Tuning a nanobody against a gastropod fatty-acid binding protein

The starting design is a 113-residue nanobody that sits across a helical patch and neighbouring loops of its target, a gastropod protein containing a cytosolic fatty-acid binding domain. Every structure and binding effect described here comes from a prediction model, so each is a plausible guess rather than a measurement.

Target sequence: MDEIKEKFCGKWKLDRSENFDEFLKEMGVNFLVRKMAGSSKPEQEIRVDDDTIVVSTKAGFWNKESRMKLNEEFEEDRDGVKMKCFGKYENGVIIIDNTPIDKPDFKPQKVTREIIDNELVMIMNVGDGYLICKRYFKRLP

Starting nanobody: QVQLVESGGGLVQPGRSLRLSCAASGYDGRFYTAAWYRQAPGKQRELVASIFGKDIAVYADSVKGRFTISRDNGKNTVYLQMNSLKPEDTAVYYCNVGTSSYWGQGTQVTVSS

Backbone model:
């Protein structure tokens, strides 16, 4: 937890993305929503409450907070898609494996967060390489 | 299993108003995203409006300023207020909540003199 606090905690601002529209389309997000989301540069705040990693994403029109204890299975509801999630921290990388519970057409995804060259790099790997989306965040003061 | 039931359609004259409702059941949480689509005869189904959370709404250009999407706070019921209706708004209207995997039978809206 101390390394996660040191490296990841704080406020981060989206700088640039790769394949984000394609990712949203794969997640079943409609065209009007994708248009609005694609022009957005959200803030992401990462903090640690005891043994819990808290990630807050704020986009002005959309806000979400997720909470995770490492090495424990948990569930998330992603706008009607229930996901079984498992997070771990290995070699400087926060790794979350996500598997749909009751939507068989929805692909599993691995989400990673890593600090590279003072940027927070978030990678969404859908379907074991089927689609890879990357989002790059810069630290805010 | 999620079930969607649209209601409120009908036959109205141009310039009149209708309010559509969509009740989603079979899900024990709230959907963050909701949307209305329509399909006119011989045409592809098109997205009309979408709402996020309580009140963040986006619209297709063809209905902007005339249609308003809204929802009940804390419930899975979605509304579409349709004002200044035109003959080209004639279609079967479908709602969608969360992902777009489920379609009901829709509700017919006919705008004719």

Numbering runs sequentially along each chain, not by an antibody scheme. The nanobody's Y32 and T33 in CDR1 and T99 in CDR3 gather around target D79, while its Y27 hydrogen-bonds to target D77. In CDR2, S50 hydrogen-bonds to target N30, and F52, I56 and V58 cover a hydrophobic surface formed by target L32, V33, M36 and F61. Each round alters the parent sequence, meaning the best design so far.

What does V58F do in CDR2? It is predicted to weaken binding sharply. Valine rests against target L32, whereas with phenylalanine the nanobody can no longer be placed reliably. The ring may be too bulky to fit beside the helix, and V58 stays.

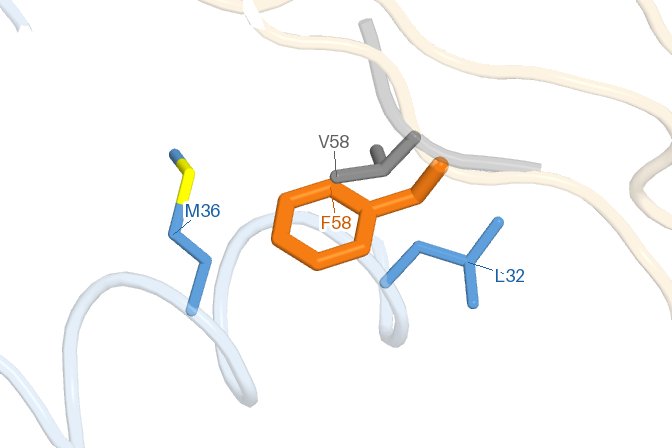
V58F beside target L32 and M36, with the old side chain in gray, the new one in orange and target residues in blue. In every panel, a dashed line is a polar contact in that particular model; the text goes by what most predictions agree on, which may be fewer bonds.

How about I56L/S100G, in CDR2 and CDR3? Computed binding is essentially unchanged. Leucine covers target M36 and F61 as isoleucine does, and G100 grazes target G28 where serine has no steady partner. Binder Y32 loses touch with target W62, and binder F52 with target V33. With no net benefit, the parent sequence stands.

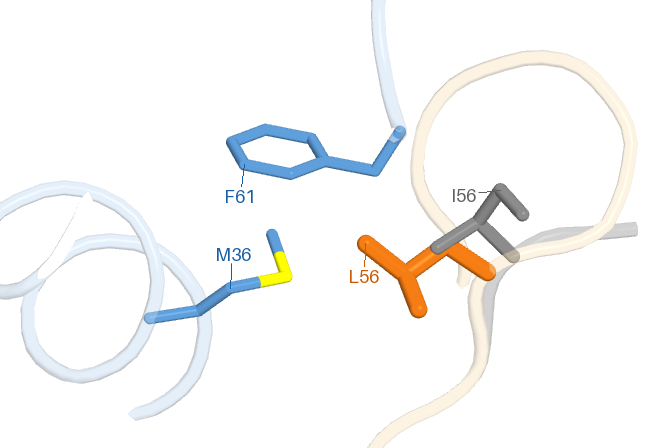
I56L with target M36 and F61.

What happens with G98R in CDR3? Computed binding drops steeply. Glycine only brushes target D79, and the arginine variant has no dependable binding position. A positive charge near an aspartate looks attractive, but there is probably too little room for so long a side chain. G98 remains.

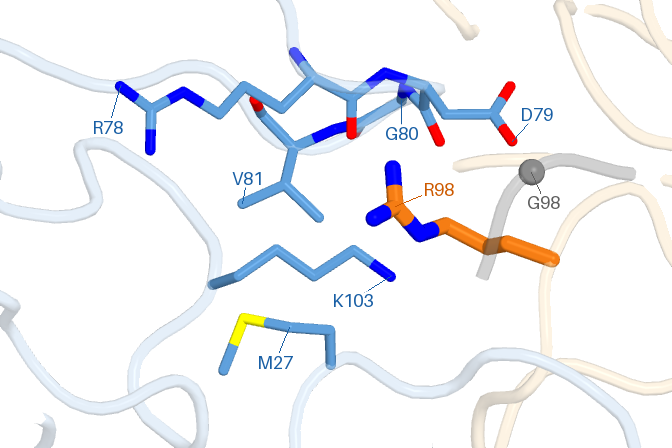
G98R laid onto the parent's pose, among target M27, R78, D79, G80, V81 and K103.

How does T33Q/S100A, in CDR1 and CDR3, fare? It is predicted to strengthen binding. Position 33 gives up threonine's side-chain hydrogen bond to target D79 but keeps the backbone one. The longer glutamine reaches the target backbone at G28 and N30, hydrogen-bonding there and lying against V29 and N30. A100 gains a contact with target K103, and binder Y27 now bonds to the backbone of target G80. Either substitution could be responsible, and both enter the parent sequence.

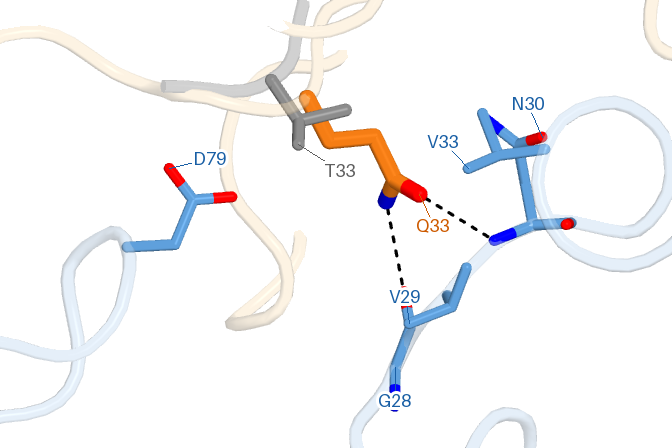
T33Q with target G28, V29, N30, V33 and D79.

What about T99H in CDR3? Computed binding goes far down. Threonine nestles against target G28, V29 and D79 while its backbone hydrogen-bonds to D79. Histidine leaves the complex too uncertain to interpret, though its polar ring may be poorly matched to this spot. T99 is retained in this round.

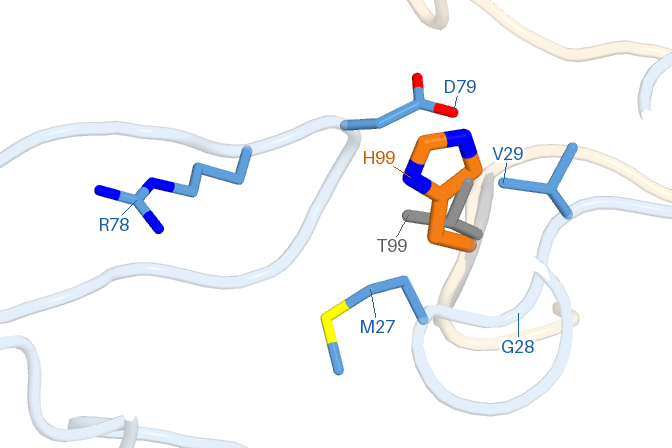
T99H with target M27, G28, V29, R78 and D79.

What is the effect of S50A in CDR2? It is predicted to weaken binding greatly. Serine hydrogen-bonds to target N30, and without its hydroxyl no trustworthy arrangement emerges. Such a large response to losing one oxygen suggests that this polar contact matters, and S50 stays.

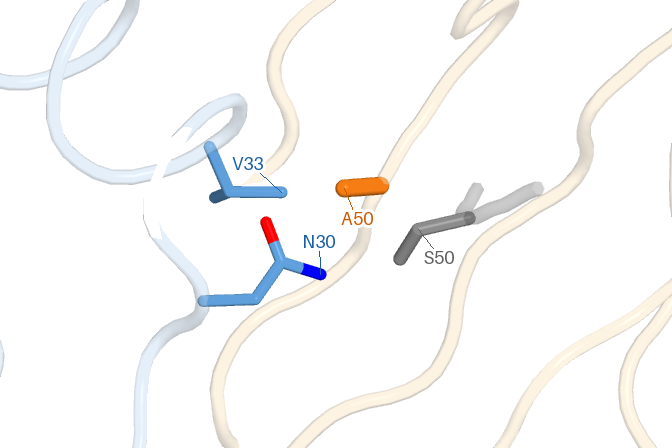
S50A with target N30 and V33.

How does Y32L in CDR1 compare? Computed binding goes up. Like tyrosine, leucine lies against target W62 and D79 and keeps the backbone hydrogen bond to D79. The contacts therefore do not explain the gain, although a smaller aliphatic side chain might fit more comfortably. Y32L is carried forward.

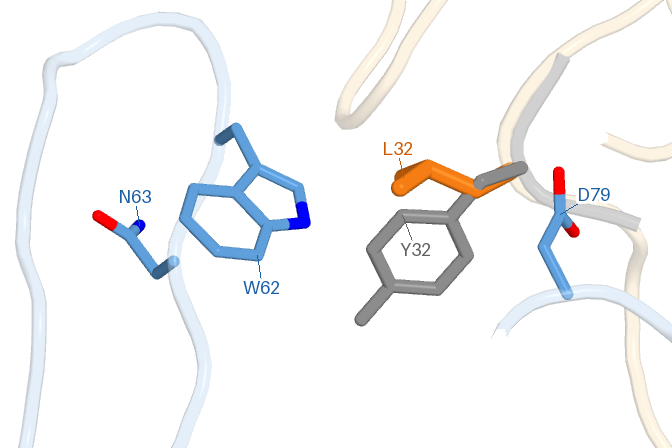
Y32L with target W62, N63 and D79.

What comes of Q33N/T99V? The pair is predicted to weaken binding by a wide margin. Asparagine, one carbon shorter than glutamine, keeps the backbone bond to target D79 but no longer reaches G28, V29 or N30. Valine preserves position 99's backbone bonds to D79, yet loses contact with target V29 and the hydrogen bond that threonine now makes to the backbone of target R78. Lost reach at 33 is a plausible cause, but the two effects cannot be separated. Neither substitution is kept.

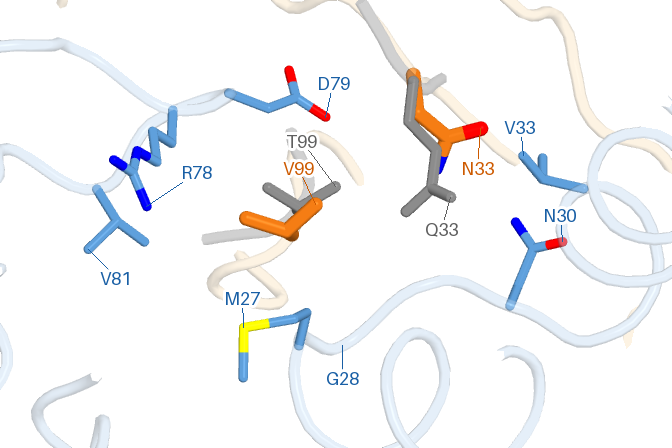
Q33N/T99V with target M27, G28, N30, V33, R78, D79 and V81.

What does T99F do? Computed binding falls heavily. Threonine fits against target G28, V29 and D79 and bonds to the R78 backbone, which a phenylalanine side chain cannot do. The variant has no reliable placement, so the cause is uncertain, and the parent sequence is unchanged.

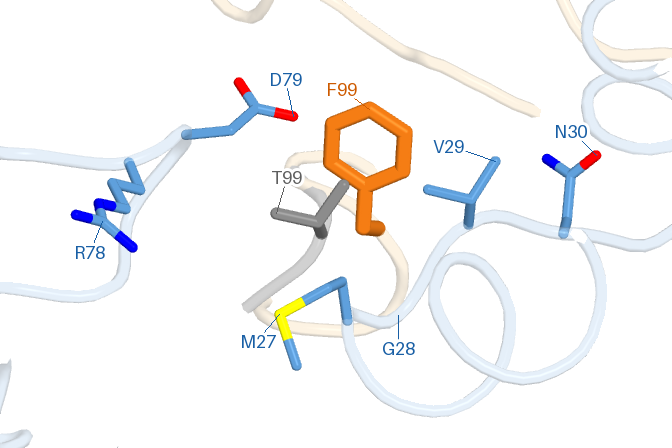
T99F laid onto the parent's pose, with target M27, G28, V29, N30, R78 and D79.

How about F31E/V58I, in CDR1 and CDR2? It is predicted to weaken binding. Binder position 31 trades a contact with target D79 for a salt bridge to K103, and I58 adds target V33 to valine's contacts with L32 and M36. However, binder Y27 loses its hydrogen bonds to target D77 and the G80 backbone. That loss may outweigh the local gains, and the pair is dropped.

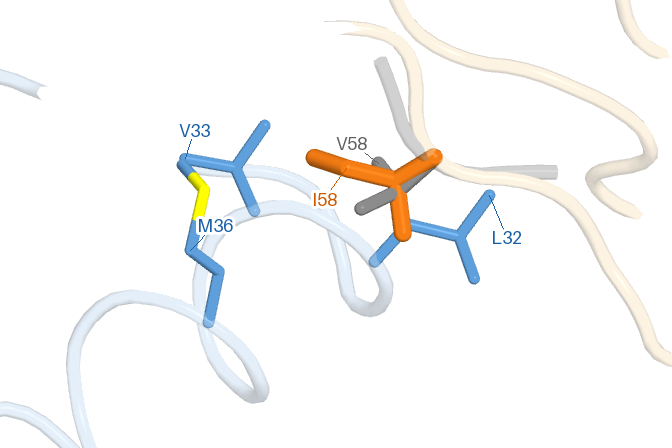
V58I with target L32, V33 and M36.

What happens with A34S in CDR1? Computed binding rises. Neither alanine nor serine makes steady contact with the target, and binder T99 even loses its bond to the target R78 backbone, so the contacts offer no explanation. An indirect effect on loop shape is possible. A34S joins the parent sequence.

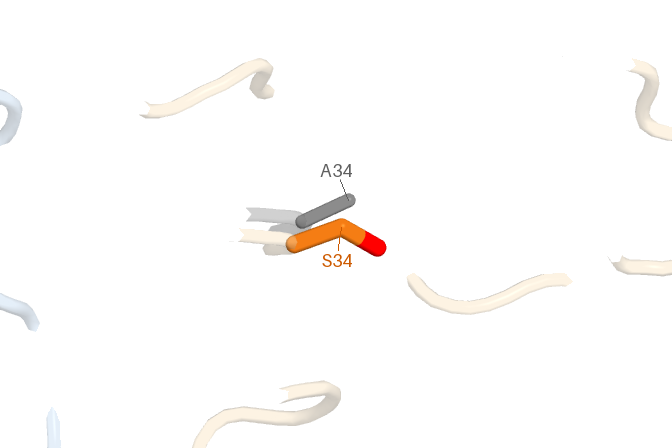
A34S, with no target residue close enough to be drawn.

How does K54E/G98H, in CDR2 and CDR3, turn out? It is predicted to weaken binding severely. In the parent, K54 pairs backbone to backbone with target F61 and G98 skims target D79, but the variant cannot be positioned with confidence. Crowding at 98 would agree with the G98R round, although the charge reversal at 54 could also contribute. Both are discarded.

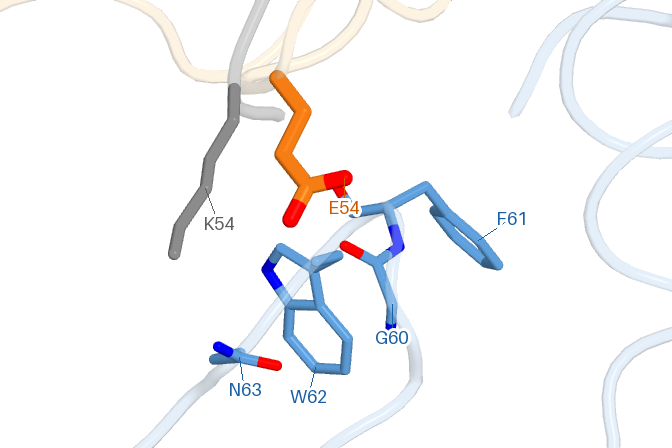
K54E laid onto the parent's pose, with target G60, F61, W62 and N63.

What about T99F/S101G in CDR3? It is predicted to strengthen binding. Phenylalanine keeps the backbone bonds to target D79 and covers V29 as well as G28 and D79. Position 101 has no steady target contact before or after. Elsewhere, binder A100 gains a backbone bond with target D79, binder K54 bonds to the target G60 backbone, and binder V58 regains target M36.

The earlier T99F round went the other way, so context matters. Glycine may let the loop accommodate the ring, or A34S may have prepared the way, since threonine's bond to target R78 is already gone in this parent. Both substitutions are carried forward.

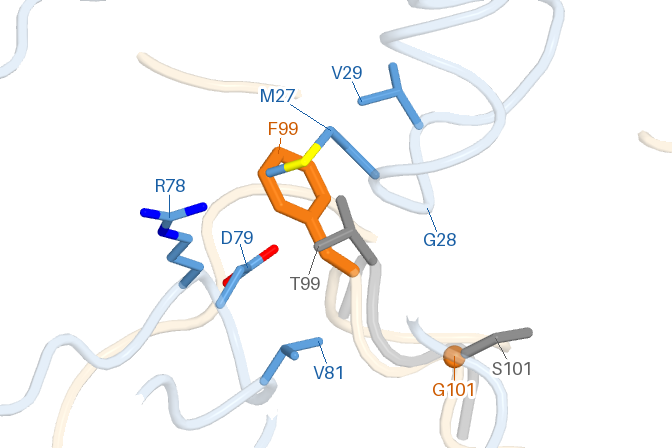
T99F/S101G with target M27, G28, V29, R78, D79 and V81.

What is the effect of K54Y in CDR2? Computed binding goes down sharply. Lysine lies along target F61, pairs with its backbone and donates a hydrogen bond to the G60 backbone. With tyrosine, no convincing complex forms in the prediction. A rigid ring probably cannot mimic lysine's flexible, amine-tipped chain, and K54 stays.

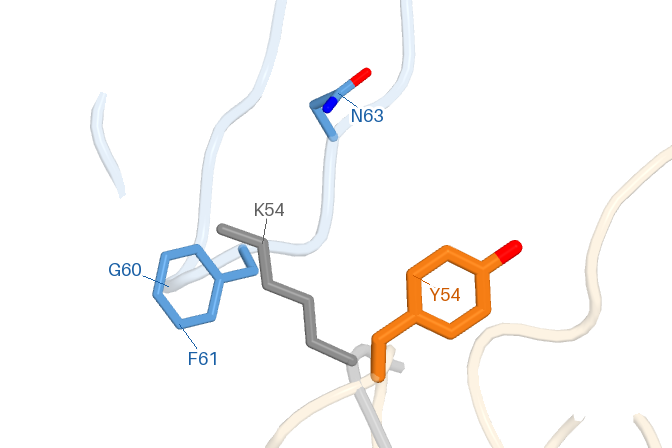
K54Y with target G60, F61 and N63.

How does F31V in CDR1 fare? It is predicted to weaken binding greatly. Both side chains make only glancing contact with target D79, but binder Y27 switches from target D77 to D79, and binder K54 loses its bond to target G60. Binder A100 picks up target K103, apparently without compensating. Y27 also leaves D77 in the F31E/V58I round, which suggests that the nanobody's F31 helps hold CDR1 in shape. F31 is retained.

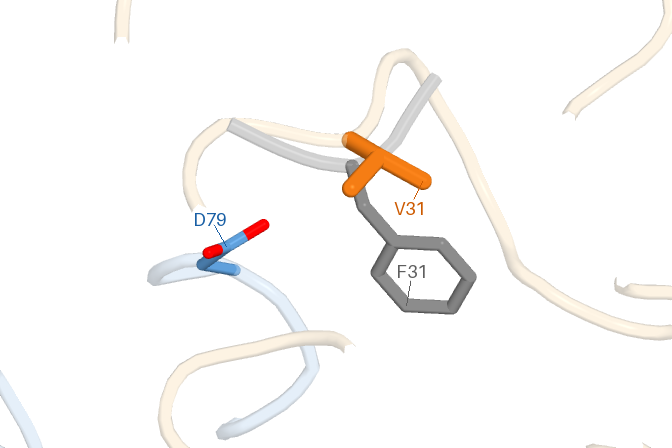
F31V with target D79.

The best design overall carries Y32L/T33Q/A34S/T99F/S100A/G101 in place of the starting residues. Its computed binding is far stronger than the starting design's, and its interface is predicted with confidence.

Final nanobody: QVQLVESGGGLVQPGRSLRLSCAASGYDGRFLQSAWYRQAPGKQRELVASIFGKDIAVYADSVKGRFTISRDNGKNTVYLQMNSLKPEDTAVYYCNVGFAGYWGQGTQVTVSS

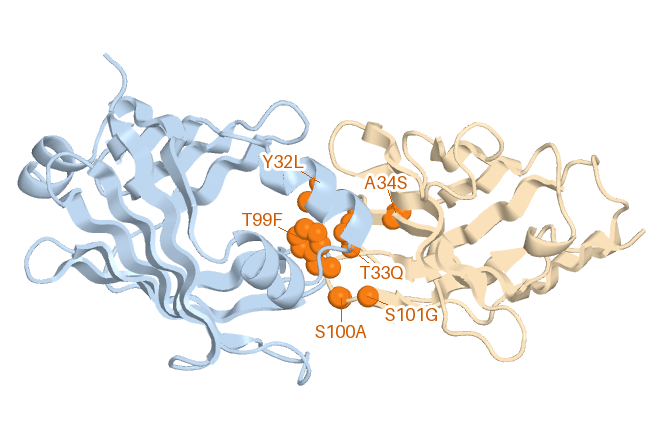
The whole final complex, with the target in pale blue, the nanobody in pale orange and side chains that differ from the start as orange spheres.

The predictions favor a binder that surrounds target D79 with backbone hydrogen bonds, here from positions 32, 33, 99 and 100. The side chains at those positions then engage the surrounding surface: leucine at 32 against target W62, a glutamine at 33 long enough to reach the target backbone at G28 and N30, and a small alanine at 100 against target G80. Phenylalanine at 99 covers target G28 and V29, but is favored only in the design that also has S34 and G101. Nearby, binder Y27 hydrogen-bonds to target D77, and binder Y102 to target K103.

Across the rest of the site, the predictions favor hydrophobic side chains at binder positions 47, 52, 56 and 58, covering target F31, L32, V33, M36, F61 and W62. They also favor a serine hydroxyl at 50 for target N30 and a lysine at 54 for the target backbone at G60. The changes they disfavor are bulky residues at binder positions 58 and 98, histidine at 99, tyrosine at 54, loss of the hydroxyl at 50, and replacement of binder F31, which seems to support the interface despite having little contact with the target.